Side-chain swaps in a minibinder for Listeria ZapA

The target was the cell division protein ZapA from Listeria.

Target sequence: MGVILKIDRWSYKTNREMIEEQVNLVRDKNDDVLRRLQEVDNQLSGQAAEAFTSSVLAMVLKTEKHLLSIEEGLKTFGEYLDEIREIETTVQNNIDGIGL

Starting binder sequence: LAEKEERQIEQNMANLRAAIKKNEEALATLEDMKAKTGSGSLKKSIQKIINEIEELKAEIKKLLKLVQELHKRKKRVYAAVQ

Structure prediction before any mutation:
């Protein structure tokens, strides 16, 4: 249960924070695209404009869905790491119980 | 062990790659529309959206790299615990 697991949990906390920050930056840019699209949509008409608007809107909505999925995955993996920590504690307690 | 979590992060990487491809497709459509319009005002508006999508694509690529690094670290954790 060596240094590799300890380093990976410590690195995970750092990587999670970096990913959460980057998710917020992606969300901010995605919101900027949506805002710009709404401004242009007021000026556009016709069949080609509708296809373009629909395509960009679908892209924006799917991007947000993907961001939410990433955030959920970070939460789930954090719970898994907590379970591993409990196992490591149990193993260490058994070692301590032997008197080593 | 946590096969669901491994499949989820692999799906997240695939989703981010697909989002980058969607951005590239949207950019191609927008460049075509910009080239075909005669209105200078509309050209400017389309160019602004192009610029925003290019910035969004760049941020998604950065996010993909971070998720790939997390994937490598999760694989080491899973191997260590079997």

Every structure and binding outcome below came from computational prediction, and none was measured.

Step 1 made R73S+Y78W in the binder's second helix, and predicted affinity stayed about level. Arginine had hydrogen-bonded to target S11, whereas serine only grazed target S11 and N15. Tryptophan kept the tyrosine's contact with target Y80 but lost target F77. Neither original side chain appeared essential, and the starting design remained the parent sequence, the best so far and the base for the next swap.

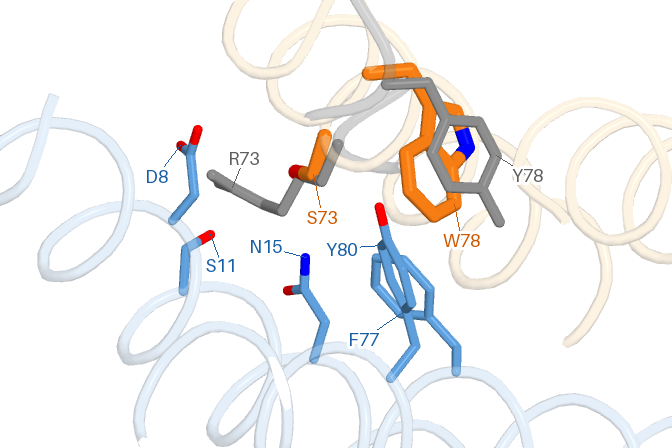
R73S+Y78W near target S11, N15, F77 and Y80, with old side chains in gray, new ones in orange and target residues in blue. Throughout, dashed lines are the polar contacts of just the one model drawn; some don't hold up in repeat predictions, and the text doesn't count them.

Step 2, S45E in the second helix, was predicted to be harmless but no help. Serine had brushed target V40 and Q43. The longer glutamate rested against V40 but brought its negative charge near target E39, so repulsion may have offset the added packing. The swap was not kept.

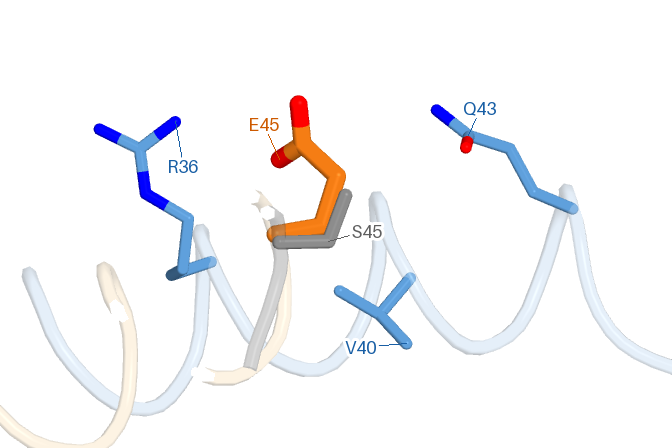
S45E beside target R36, V40 and Q43.

Step 3 put L66W in the second helix, and computed binding went down. Like leucine, tryptophan lay against target M18, I19 and Q22, and a backbone hydrogen bond to target N15 appeared. Farther along, binder V81 lost target I84. The bulky ring may have fitted this site only by shifting the end of the helix. Leucine stayed.

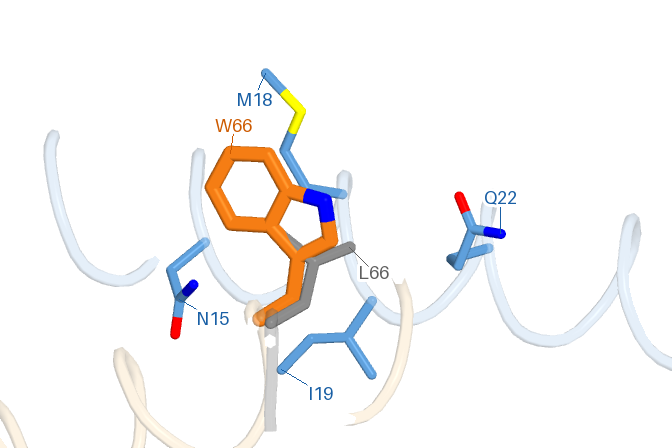
L66W among target N15, M18, I19 and Q22.

In step 4, the second-helix swaps E55W+V77I left predicted affinity essentially unchanged. Tryptophan still leaned on target K29 but could not keep the glutamate's salt bridge to it. Isoleucine retained the valine's contact with target L81 and also reached target D8 and F77. A loss and a gain may have cancelled, or both may have mattered little. Neither swap was retained.

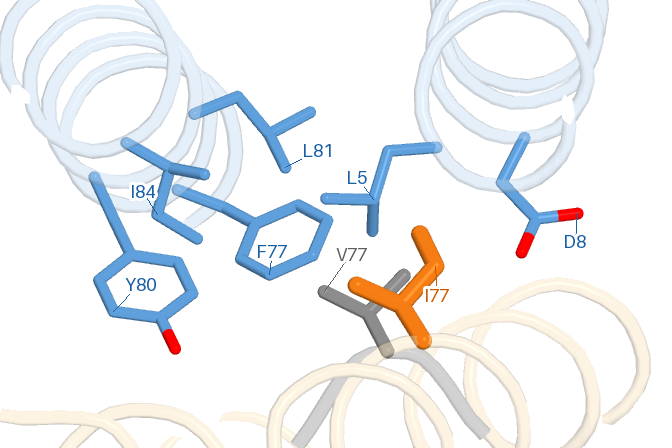
V77I with target D8, F77, L81 and their neighbours.

Step 5 combined A26K in the first helix with K48N in the second, and predicted affinity increased. Alanine had scarcely reached target M59, while lysine lay along target S55 and M59 and hydrogen-bonded to S55. At binder position 48, asparagine preserved the contact with target R36 and removed a positive charge from beside it. Either the added packing or the relief of repulsion could have been responsible. A26K+K48N entered the parent sequence.

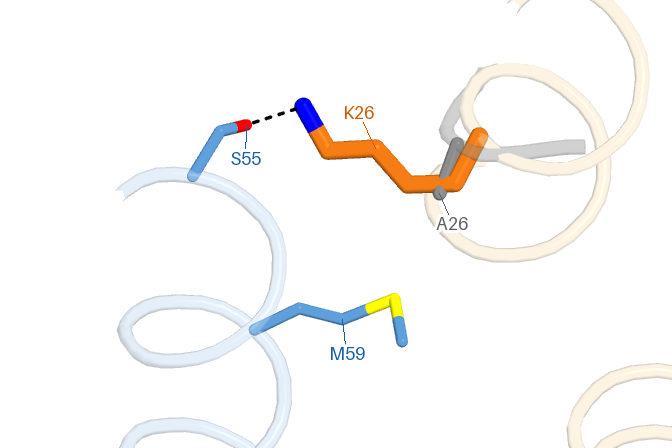
A26K next to target S55 and M59.

With L66N+R73I, both in the second helix, step 6 sent computed binding sharply down. Asparagine touched target I19 and hydrogen-bonded to target Q22, but gave up the leucine's packing against target M18 and Q22. Isoleucine rested on target D8 and S11 without the arginine's hydrogen bond. Hydrogen bonds from binder N12 to target S69 and, through the backbone, from binder E59 to target Q22 also disappeared. A polar amide in a largely hydrophobic site was a plausible cause, though this step could not separate the swaps. The pair was dropped.

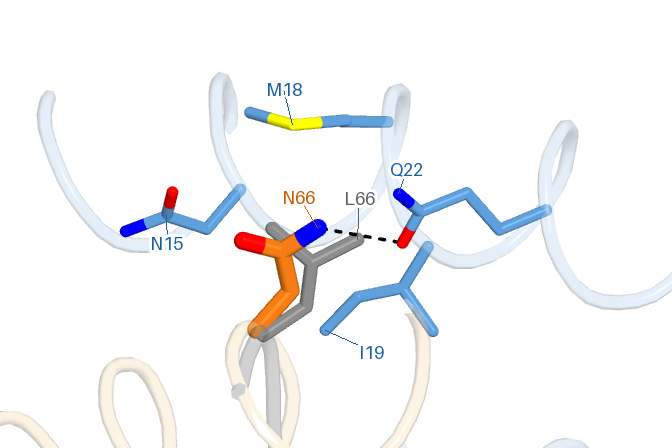
L66N among target N15, M18, I19 and Q22.

Step 7 tried N48I in the second helix, with no real change in predicted affinity. Isoleucine sat against target R36 as asparagine had, which suggested that the position accepted polar and nonpolar uncharged side chains alike. The parent sequence kept N48.

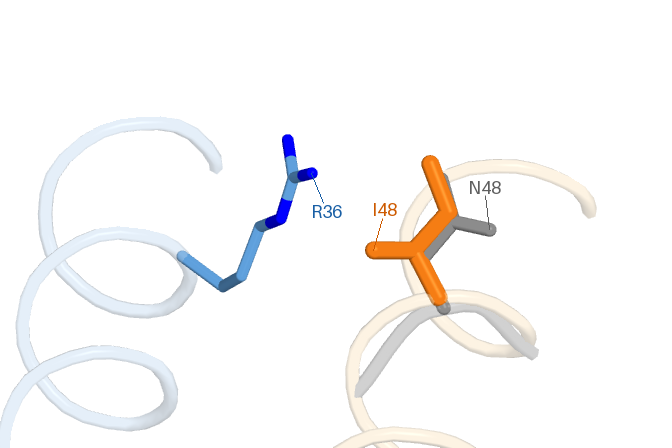
N48I beside target R36.

Step 8, E52W in the second helix, was predicted to be harmful. Glutamate had contacted target D32, V33 and R36 and formed a salt bridge with R36. Tryptophan stayed against D32 and R36 but lost both V33 and the bridge. The charge pairing was apparently worth more than any relief from removing an acid next to D32. Glutamate was retained.

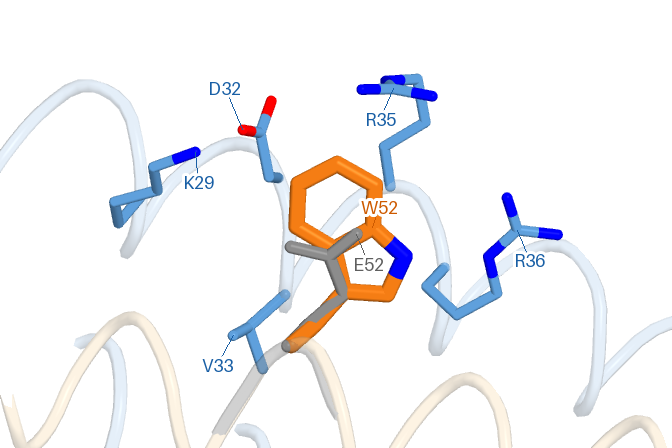
E52W with target K29, D32, V33 and R36.

Step 9 introduced K74F in the second helix, and computed binding went up. Lysine had touched target F77, while phenylalanine lay against both target F77 and Y80. This aromatic patch probably suited a nonpolar ring better than a flexible, charged chain. In the first helix, binder E5 and Q8 gained hydrogen bonds to target T76, although binder V77 and Y78 in the second came away from target F77. K74F joined the parent sequence.

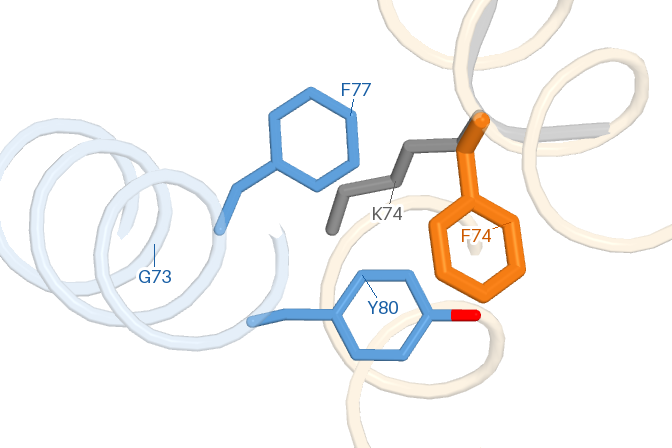
K74F near target G73, F77 and Y80.

After step 10, R76K near the end of the second helix, predicted affinity was about the same. In the parent sequence's model the arginine only skimmed target D8, and lysine found no lasting partner, so there seemed to be little to lose. The swap was set aside.

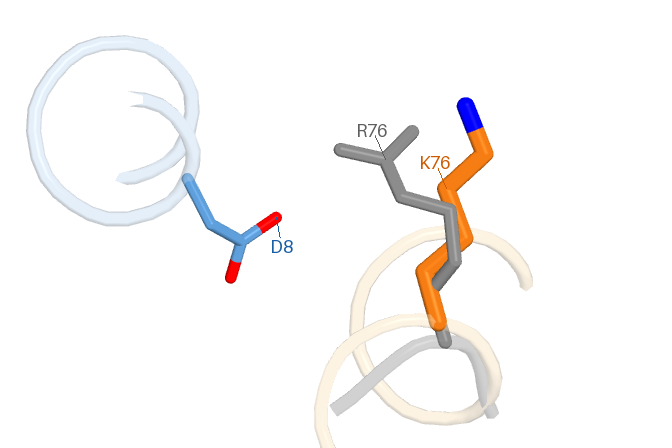
R76K and target D8.

Step 11 made N15T+F74V, one swap in each helix, and predicted affinity decreased. In the first helix, threonine touched target H66 just as asparagine had. Valine kept target F77 but fell short of target Y80, and the hydrogen bonds from binder E5 and Q8 to target T76 were lost. Given step 9, removal of the ring was the likelier cause, though N15T could have contributed. The parent sequence stood.

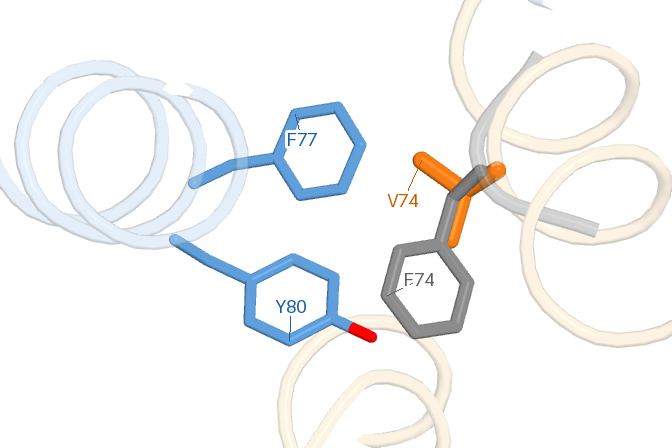
F74V beside target F77 and Y80.

Step 12 placed L56W midway along the second helix, and computed binding held steady. Leucine had rested on target K29, N30 and V33. Tryptophan kept K29 and V33, hydrogen-bonded to N30 and extended to target M59, V60 and T63. Meanwhile binder K22, K26 and T29 lost packing against target M59, S55 and F52, respectively. The ring's gains may have come at the first helix's expense, and it was not carried forward.

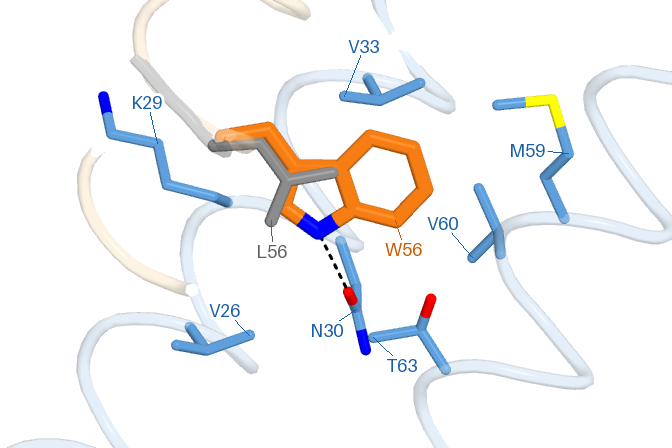
L56W among target K29, N30, V33, M59, V60 and T63.

Step 13, I49F+L70D in the second helix, was predicted to be roughly neutral. Phenylalanine retained the isoleucine's contacts with target R36, L37 and V40 and added target V56. Aspartate remained against target Y12 and I19 but lost the leucine's contact with target F77. The contacts did not explain why a charge was tolerated there, unless the phenylalanine compensated. Binder E5 and Q8 again lost their hydrogen bonds to target T76, this time without net cost. Neither swap was kept.

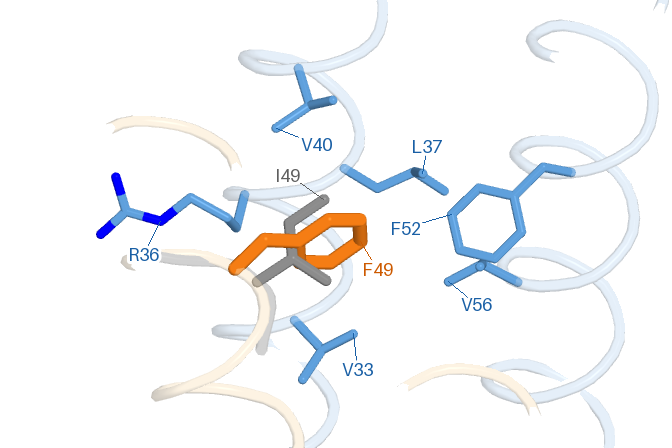
I49F with target R36, L37, V40, V56 and nearby residues.

In step 14, I49K at the same second-helix position, predicted affinity fell steeply. Isoleucine had nestled against target R36, L37 and V40. With lysine the binder could not be placed reliably on the target, so there were no new contacts to read. Presumably a positive charge was costly to bury against L37 and V40, especially beside R36. Isoleucine stayed.

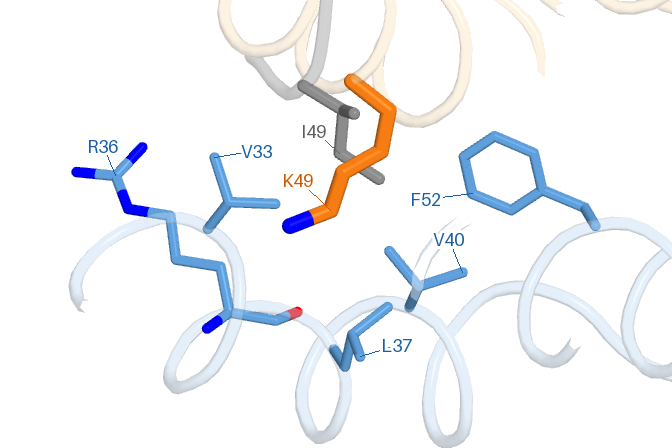
I49K with target V33, R36, L37, V40 and F52.

Step 15 changed the first helix with Q8K+N12R, and computed binding hardly moved. Glutamine had touched target G73 and hydrogen-bonded to target T76, whereas lysine made no persistent contact. Arginine reproduced the asparagine's hydrogen bond to target S69 and its packing against target S69 and I70, adding a bond to the S69 backbone. Binder E5 lost its bond to T76 and binder F74 lost target Y80, so neither contact seemed indispensable. The parent sequence was unchanged.

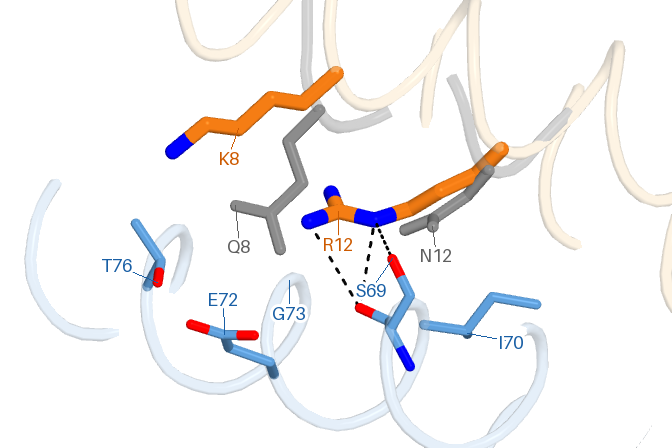
Q8K+N12R near target S69, I70, G73 and T76.

Step 16 made R73I alone in the second helix, and predicted affinity increased. Arginine had lain against target S11 and N15. Isoleucine kept both and added target Y12 and F77, probably extending the hydrophobic cluster around binder L70 and F74. This pointed to L66N as the damaging swap in step 6, although the parent sequence had since acquired K74F. R73I was kept.

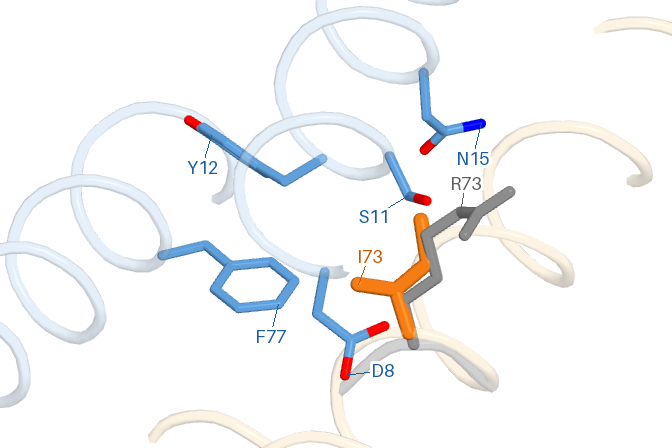
R73I among target S11, Y12, N15 and F77.

The best design overall carried A26K+K48N+R73I+K74F. Its predicted affinity was far above that of the start, and its interface was modelled with confidence.

Final binder sequence: LAEKEERQIEQNMANLRAAIKKNEEKLATLEDMKAKTGSGSLKKSIQNIINEIEELKAEIKKLLKLVQELHKIFKRVYAAVQ

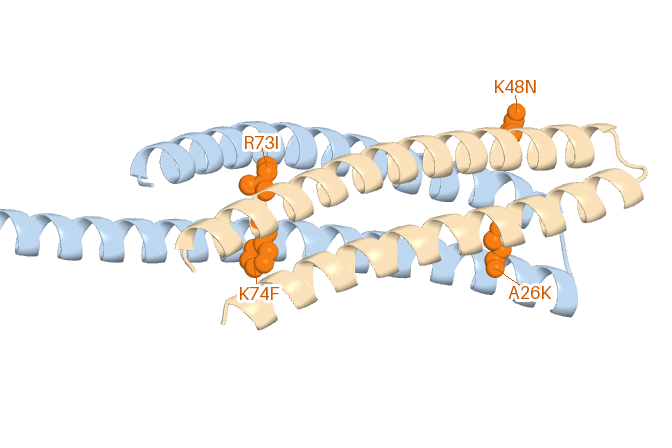
The whole final complex, with the target in pale blue, the binder in pale orange and the side chains that differ from the start as orange spheres.

Taken together, the predictions favored two binder helices laying a long, mostly hydrophobic face against ZapA. In the second helix, binder position 49 called for a nonpolar side chain against target L37, and position 66 did best with leucine against target M18 and I19. Isoleucine at binder position 73 and phenylalanine at 74, around target Y12, F77 and Y80, each raised computed binding as single swaps. Binder L30 and M33 on target F52, and binder I53, I60 and L63 along the middle of the interface, also supplied modelled packing but were never varied.

Among the polar positions, the predictions favored glutamate at binder position 52, paired with target R36. They also favored lysine at binder position 26, reaching target S55 and M59, together with an uncharged residue at 48. They argued against lysine at 49, tryptophan at 52 or 66, and probably a small polar residue at 66 or a short side chain at 74. Extra contacts from larger residues at 45 or 56 brought no predicted gain, so matching the local shape and charge appeared to matter more than adding bulk.